Editing a nanobody against the putative enoyl-CoA hydratase echA6

The target is the putative enoyl-CoA hydratase echA6: MARIALNRPSRLNAVIPQLVRELLEAIEQADRSGARVIVLSGRGRSFSSGYDLKHEVVGSPPDNERTERLSRIQALTTRLRNSPSCVIAQVHGYALGAGAELALAADFVVAAEDAVFGFPEVEAGLSVTGGVSAILPRLIGPARARRMMILGERVDGQQAYEMGLVSHVATAADLPAVVNALAETVRSRPVRAVEGAKRLLEEGTWTDLATALDAEVRFALRAQDSGEALAAQQRFDARSSGSQAEGA

The starting nanobody, numbered sequentially rather than by an antibody scheme, is: QVQLVESGGGLVQPGGSLRLSCAASGFTLRLDVLGWFRQDPGKEREFVAALDVPADETAYADSVKGRFTISRDNAKNTLYLQMNNPKPEDTAVYYCARAFDFEGAGDPEDVAYWGQGTQVTVSS

Folding the sequences together gives this model.
């Protein structure tokens, strides 16, 4: 398990260029270390308030530099969604703008009941990043996505859970324990099967049914060749010979 | 669509009290950061008070600490500023504000929406 904490708490973990570079490096390091799970969190009172408006509005750098900054922000989504690790976003306080984008790039979002999600970019005269123009309507439907993105409507963690924006909700006090339990559940699963399932879900989201069916055949063959199915069958057979539990 | 409408301004005597209201529409203030600013003619808007509604945390300008209280009624979608013991230097147009994010709540450049303002005059 790799833990990556956003560490600009005096600025509510605003997503500035240096933070983006450090995050990309930390994700790469977690992947090189063979981590099974990456937990994203924020130090201080919030996960991330999003962009630092002073960096985005005043003193804009040259076009090539701005394109590089934006490309690195987009790379956060790509790195997290393509990581062999299962990514869990632990969200307390605010997850706004680029902060919400970062959280929604995870495989699971575990939110405090009183967390706040929103996309203030349009209200600020800016534009969203992180793939949320495609991701958000797939999570909550196009009508709710327009209310959040165009109208700037915010939701709390409980509302986010009920509408499908996040996968889990907990009290603020229980949030770390719920995240740790989820991470342990993921780590208890066969590693190649988890990686394959994440890949299939990601590829299937962005492709047609025929391509998804073909990908499923490839991943089923990889799973059969991994030895994980044989090991799981052996544990099932040992349990069945010792007791008569409900079987698959 | 988003509107902030101030009311409750007027003339008040030093040492008296006045309560300003800000009716919000087009969003739920329960999930937002809201505040009060004030402005003298020809000057920039000055921070008075902010409320992080989800966290239930407040901040005040030094000039108003202990005299002014920011509060809200979530059911009425309304923000309040209770002004106790006002001084002549508190005379200004008072604006309700909704910030883009919590970090910028005290900075006029980080305000997403302004109300129309309400005049408060403290007699000398």
């Amino acid at each position: 398990m790799a833990r990556i904490a956003l560490n600009r708490p005096s600025r509510l973990n605003a997503v500035i260029p240096q933070l983006v570079r450090e995050l990309l490096e930390a994700i790469e390091q977690a992947d090189r270390s063979g981590a099974r799970v990456i937990v994203l969190s924020g130090r201080g009172r919030s996960f991330s308030s999003g962009y630092d408006l002073k960096h985005e509005v005043v003193g804009s750098p040259p076009d090539n530099e701005r394109t590089e900054r934006l490309s690195r922000i987009q790379a956060l989504t790509t790195r997290l969604r393509n990581s062999p690790s299962c990514v869990i976003a632990q969200v307390h306080g605010y997850a706004l703008g680029a902060g919400a984008e970062l959280a929604l790039a995870a495989d699971f979002v575990v939110a405090a009941e009183d967390a706040v999600f929103g996309f203030p970019e349009v209200e600020a005269g800016l534009s969203v990043t992180g793939g949320v123009s495609a991701i958000l309507p797939r999570l909550i439907g196009p009508a709710r996505a327009r209310r959040m993105m165009i109208l700037g409507e915010r939701v709390d963690g409980q509302q986010a859970y009920e509408m499908g924006l996040v996968s889990h909700v907990a009290t603020a006090a229980d949030l770390p324990a719920v995240v740790n339990a989820l991470a342990e559940t993921v780590r208890s699963r066969p590693v190649r099967a988890v990686e394959g399932a994440k890949r299939l879900l990601e590829e299937g989201t962005w492709t047609d049914l025929a391509t998804a069916l073909d990908a499923e055949v490839r991943f089923a063959l990889r799973a059969q060749d991994s030895g994980e199915a044989l090991a799981a069958q052996q544990r099932f057979d040992a349990r069945s010979s010792g007791s008569q539990a409900e079987g698959a | 669509q988003v509107q902030l409408v101030e009311s409750g301004g007027g003339l008040v005597q030093p040492g008296g009290s006045l309560r300003l209201s800000c009716a919000a529409s087009g969003f739920t203030l329960r999930l937002d950061v809201l505040g009060w600013f004030r402005q003298d003619p020809g000057k920039e808007r000055e921070f008075v008070a902010a409320l992080d509604v989800p966290a239930d945390e407040t901040a005040y300008a030094d000039s108003v600490k202990g005299r002014f209280t920011i509060s809200r009624d979530n059911a009425k979608n309304t923000l309040y500023l209770q002004m106790n013991n006002p001084k002549p230097e508190d005379t200004a147009v008072y604006y309700c504000a909704r910030a883009f994010d919590f970090e910028g709540a005290g900075d006029p450049e980080d305000v997403a929406y302004w109300g129309q303002g309400t005049q408060v005059t403290v007699s000398s």

All structures and changes in binding described here are computed predictions, not measurements.

Round 1 combines D32T in CDR1 with Y113H in CDR3, and predicted binding is essentially unchanged from the starting design, which remains the baseline. Binder D32 forms a salt bridge with target R154, whereas threonine only grazes target R154 and Y94. Binder Y113 rests against target E123, which histidine hardly reaches. Neither original contact appears essential.

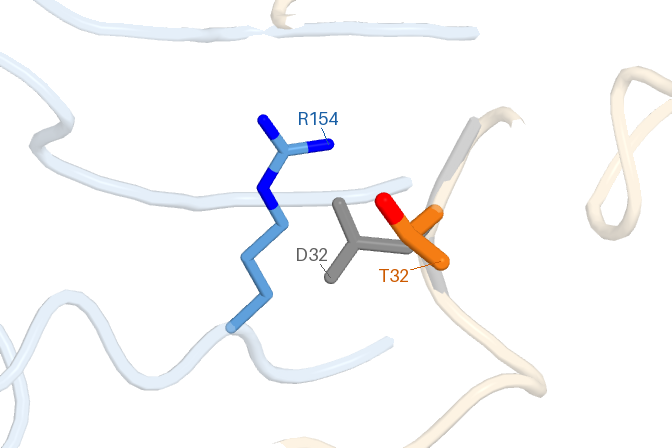
D32T beside target R154, with the old side chain in gray, the new one in orange and the target in blue. Here and below, any dashes link polar atoms that lie close in one sampled model; the discussion ignores those that don't recur across predictions.

Round 2 makes G104D in CDR3, and the modelled interface holds level. The glycine has no consistent partner. Aspartate gains a salt bridge with target K54 but also approaches the negative target D52, so attraction and repulsion may cancel. The edit is not kept.

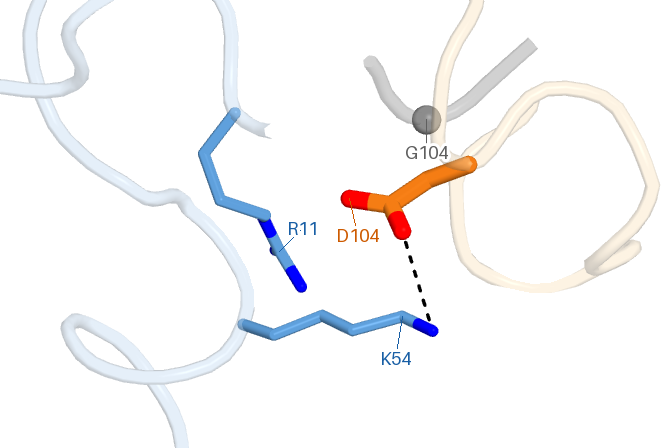
G104D with target R11 and K54.

In round 3, D101N in CDR3 makes little difference to the calculation. The aspartate only brushes target S49, and asparagine finds no lasting contact, suggesting that this charge contributes little. Binder E57 settles against target R45, but the baseline stays.

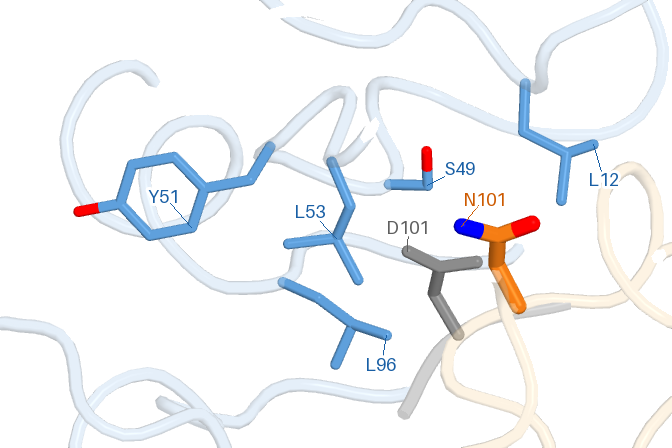
D101N among target L12, S49, Y51, L53 and L96.

Round 4 pairs R30F in CDR1 with F100I in CDR3, and predicted binding is much weaker. In the baseline, binder R30 forms a salt bridge with target D156, while binder F100 lies against target L53, E123 and A124 and makes a backbone hydrogen bond to target R154. The variant cannot be placed reliably and is dropped. Losing the charge, the aromatic ring or both could be responsible.

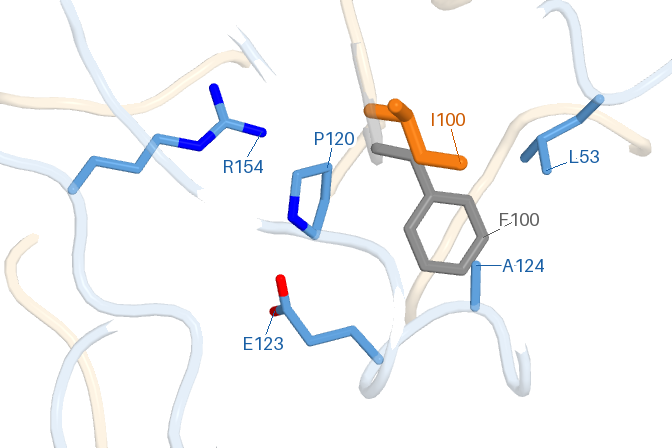
F100I with target L53, P120, E123, A124 and R154.

Round 5 tries F102L in CDR3, which the calculation disfavors. The phenylalanine only skims target L12 and R45, yet the leucine variant has no dependable binding geometry. Such light contacts do not explain the loss, and F102 stays.

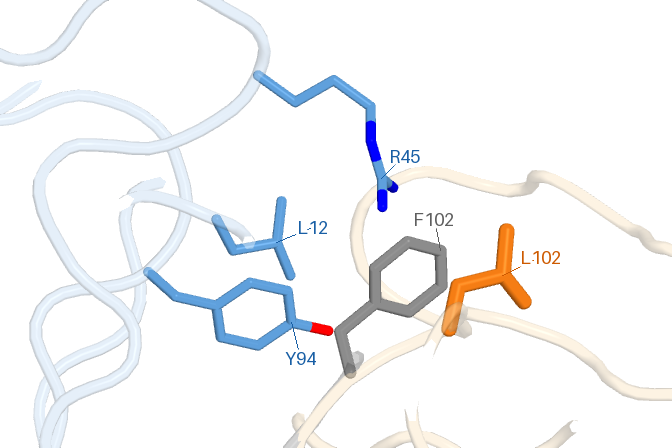
F102L near target L12, R45 and Y94.

With R30Y alone in round 6, the nanobody is far less likely to bind, by the model. Tyrosine cannot reproduce the arginine's salt bridge with target D156, and the nanobody's placement becomes uncertain. Both variants with a neutral aromatic here fare badly, which suggests that the charge pair matters. R30 is retained.

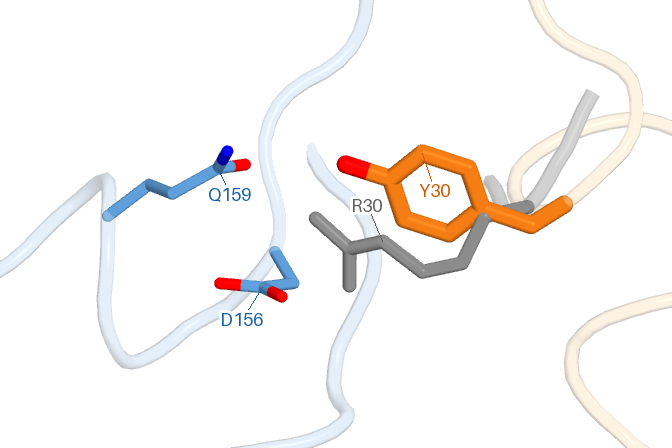
R30Y beside target D156 and Q159.

Round 7 introduces L31P in CDR1 and is computed to be strongly unfavorable. The leucine nestles against target R154 and V155, with a backbone hydrogen bond to R154. Proline lacks an amide hydrogen and restricts the backbone, so it may disrupt both that bond and the loop's fit. No reliable complex emerges, and the edit is discarded.

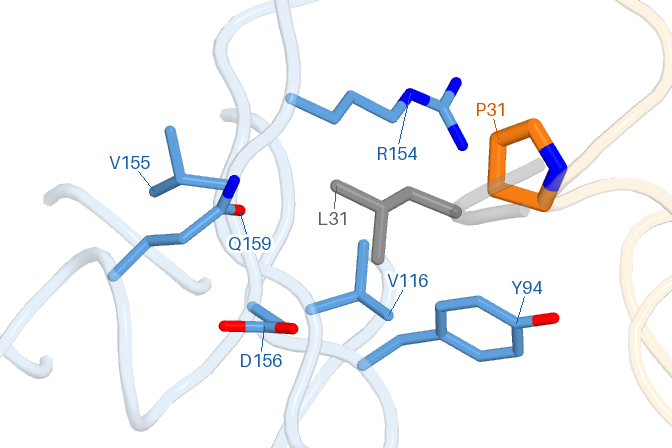
L31P with target Y94, V116, R154, V155, D156 and Q159.

Round 8 brings D101S and F102V together in CDR3, leaving predicted binding about the same. Serine has no steady partner, while valine sits against target L12 and Y94. Binder P54 and E57 gain packing, but binder F100 loses target L53 and binder E103 loses target L12, so gains and losses may balance. Position 102 evidently need not be aromatic, at least alongside S101, so the missing ring alone is a poor explanation for round 5. Neither edit is kept.

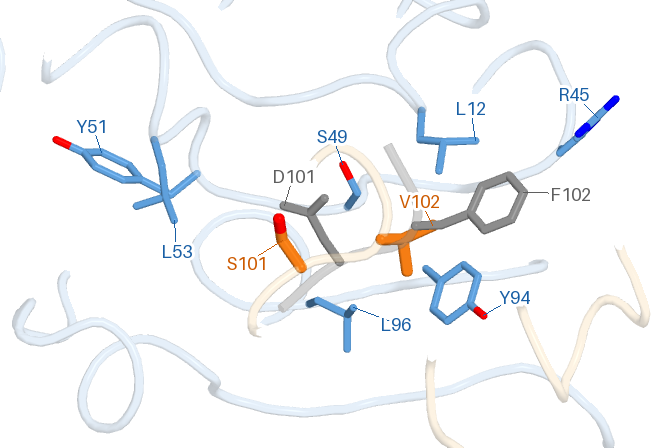
F102V and D101S with nearby target residues, including L12, S49 and Y94.

Round 9 makes D32H in CDR1, and the modelled interface improves greatly. Histidine gives up the salt bridge with target R154 and lies against that residue instead. Binder R98 also no longer sits close to the like-charged target R154, and binder P54 and E57 gain contact with target Y94 and R45, respectively. Threonine removed the same charge without benefit in round 1, though alongside another edit, so the ring's fit against arginine may be what helps. This design becomes the baseline.

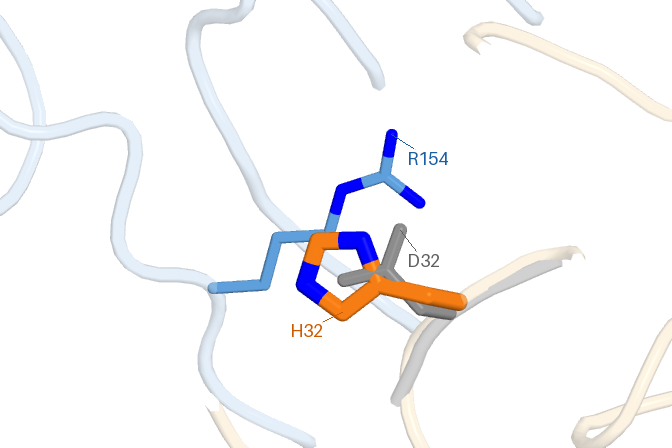
D32H beside target R154.

Round 10 combines L31A in CDR1 with D107Q in CDR3, a pair heavily disfavored by the calculation. Binder L31 now touches target V116, R154, V155 and D156, and binder D107 forms a salt bridge with target K54. Alanine removes most of the hydrophobic side chain and glutamine removes the charge. Either could explain why the variant finds no convincing placement, and both are dropped.

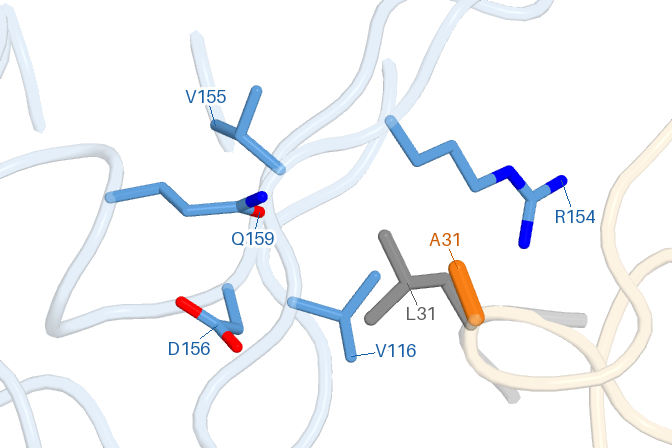
L31A with target V116, R154, V155, D156 and Q159.

In round 11, F100W and D110N, both in CDR3, make predicted binding stronger. Tryptophan keeps contact with the helical target residues E123 and A124, though here it lacks the contact with target L53 and the backbone bond to target R154. Asparagine gives up the salt bridge between binder D110 and target K54, and binder Y113 loses its packing against target E123. The larger ring may cover the surface better, but the contacts do not explain the gain, and neither edit can be credited alone. Both enter the baseline.

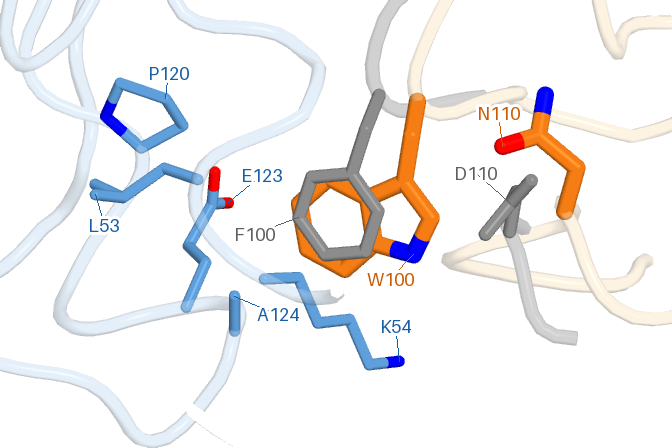
F100W and D110N with target L53, K54, P120, E123 and A124.

Round 12 tests P54K in CDR2, and the modelled interface deteriorates sharply. The proline fits against the target strand residues Y94 and V116, while lysine keeps only V116. New contacts elsewhere, including a hydrogen bond from binder R30 to target Q159, do not compensate. A compact, rigid ring probably suits this patch better than a flexible, charged chain, and proline stays.

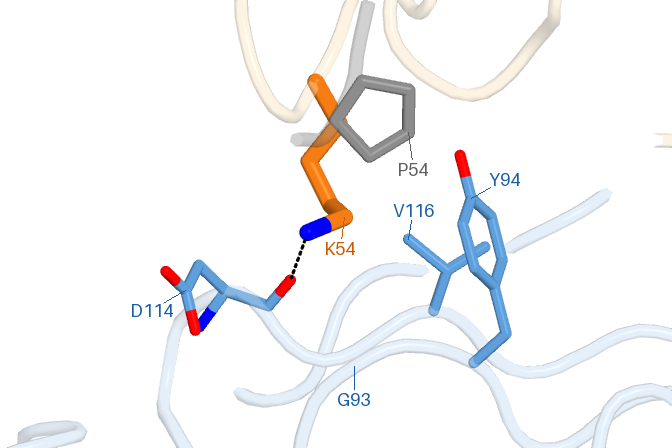
P54K near target G93, Y94, D114 and V116.

Round 13 joins D52M in CDR2 to E103W in CDR3, and the model finds binding much less likely. Binder D52 leans on target Y94 and hydrogen-bonds to it, whereas methionine merely grazes target R45. Binder E103 only brushes target S10 in this baseline, and its tryptophan replacement meets target D52. The nanobody shifts, moving its P54 from target Y94 and V116 to G93 and D114. That displacement may be the cost, but either edit could cause it. Neither is kept.

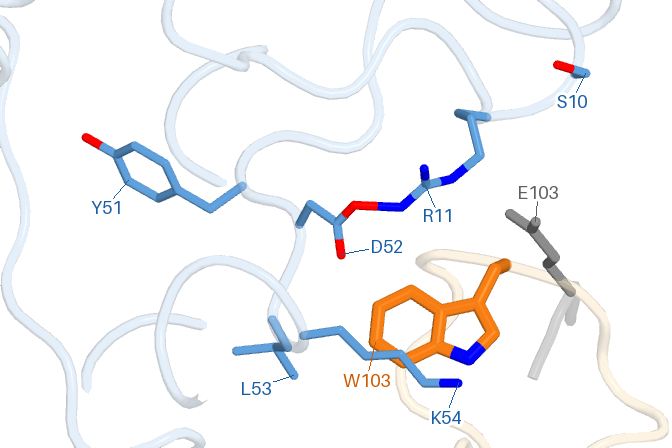
E103W with target S10, R11, Y51, D52, L53 and K54.

Round 14 makes D52E in the binder's CDR2, and predicted binding is far weaker. Glutamate still touches target Y94 and forms a salt bridge with target R45, but loses the aspartate's hydrogen bond to Y94. Its neighbors adjust, with binder V53 making a backbone bond to target Y94 and binder P54 reaching target D114. Since the charge is unchanged, the extra length is the likely problem. Aspartate remains.

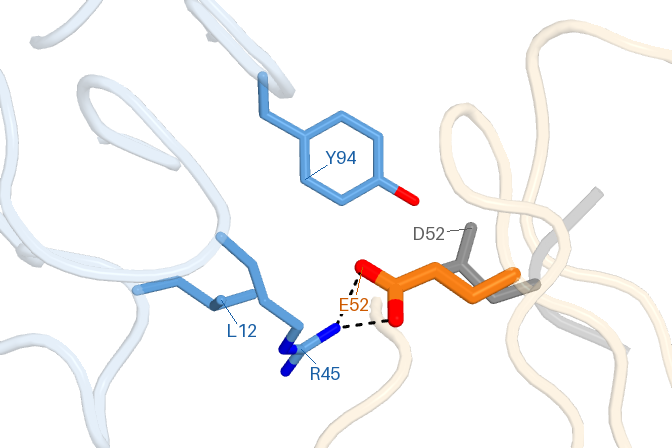
Binder D52E beside target L12, R45 and Y94.

The CDR3 edits of round 15, D101R and E103S, are computed to be highly unfavorable. Arginine turns a faint contact with target Y51 into a hydrogen bond to its backbone, while serine loses a faint contact with target S10. These changes do not account for the loss. A more positive loop might be unwelcome near target R11 and K54, but that is conjecture. The baseline stands.

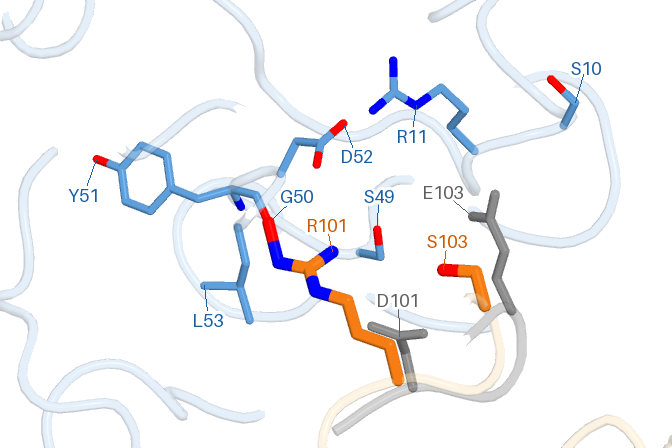
E103S and D101R with nearby target residues, including S10, R11 and Y51.

Round 16 introduces A55L in CDR2, which the calculation favors. Alanine has no consistent contact, but leucine reaches target L12, R45 and Y94 and adds a backbone hydrogen bond to R45. Binder E103 also regains the salt bridge with target R11 that it has in the starting design. The larger hydrophobic side chain plausibly fills unused space, and it is carried forward.

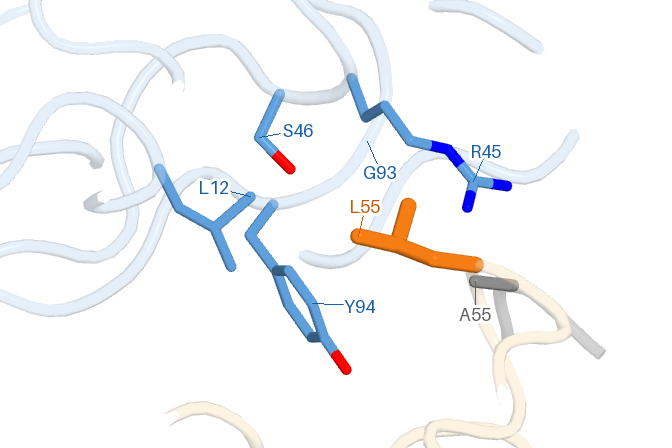
A55L among target L12, R45, S46, G93 and Y94.

Round 17 pairs L31S in CDR1 with Y113F in CDR3, and the modelled interface deteriorates severely. Serine preserves the contact and backbone bond with target R154 but loses target V116, V155 and D156. Phenylalanine lacks the tyrosine hydroxyl and loses the hydrogen bond that binder Y113 now makes to target E123. The tolerance of Y113H in round 1 points toward the lost leucine, although the edits are not separated here. Both are discarded.

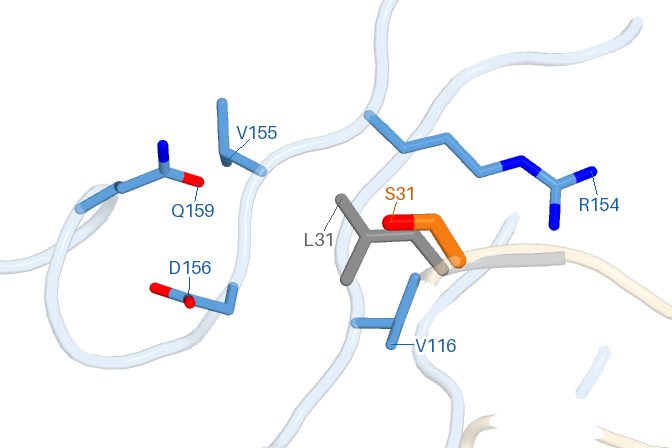
L31S with target V116, R154, V155, D156 and Q159.

The best design overall carries D32H, A55L, F100W and D110N, and has a confidently modelled interface with much stronger predicted binding than the start: QVQLVESGGGLVQPGGSLRLSCAASGFTLRLHVLGWFRQDPGKEREFVAALDVPLDETAYADSVKGRFTISRDNAKNTLYLQMNNPKPEDTAVYYCARAWDFEGAGDPENVAYWGQGTQVTVSS

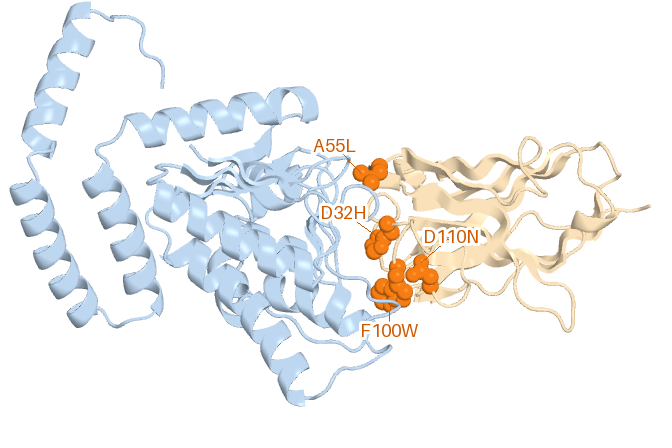
The whole final complex, with the target pale blue, the binder pale orange and the side chains that differ from the start as orange spheres.

Against this target, the predictions favor close packing supported by well-placed charges. In CDR1, they favor a positive R30 facing target D156, a hydrophobic L31 spanning target V116 and R154 to D156, and a histidine ring at 32 against target R154. In CDR2, they prefer a short D52 that hydrogen-bonds to target Y94, a compact P54 over target Y94 and V116, and a leucine at 55 that reaches target L12, R45 and Y94. Binder E57 supplies a negative partner for target R45.

In CDR3, the favored design sets a large aromatic at 100 against target L53, E123 and A124. Binder R98 and Y113 give target E123 a salt bridge and a hydrogen bond, while the acidic binder residues E103 and D107 pair with target R11 and K54, although these contacts are not tested singly.

The calculations argue against replacing binder R30 with an aromatic, putting proline at 31, lengthening the side chain at 52 or placing lysine at 54. Shrinking binder L31 and making CDR3 more positive around 101 and 103 also look risky, on the evidence of paired edits. An added salt bridge or hydrogen bond does not by itself promise stronger predicted binding, so each is best weighed against the fit it may disturb.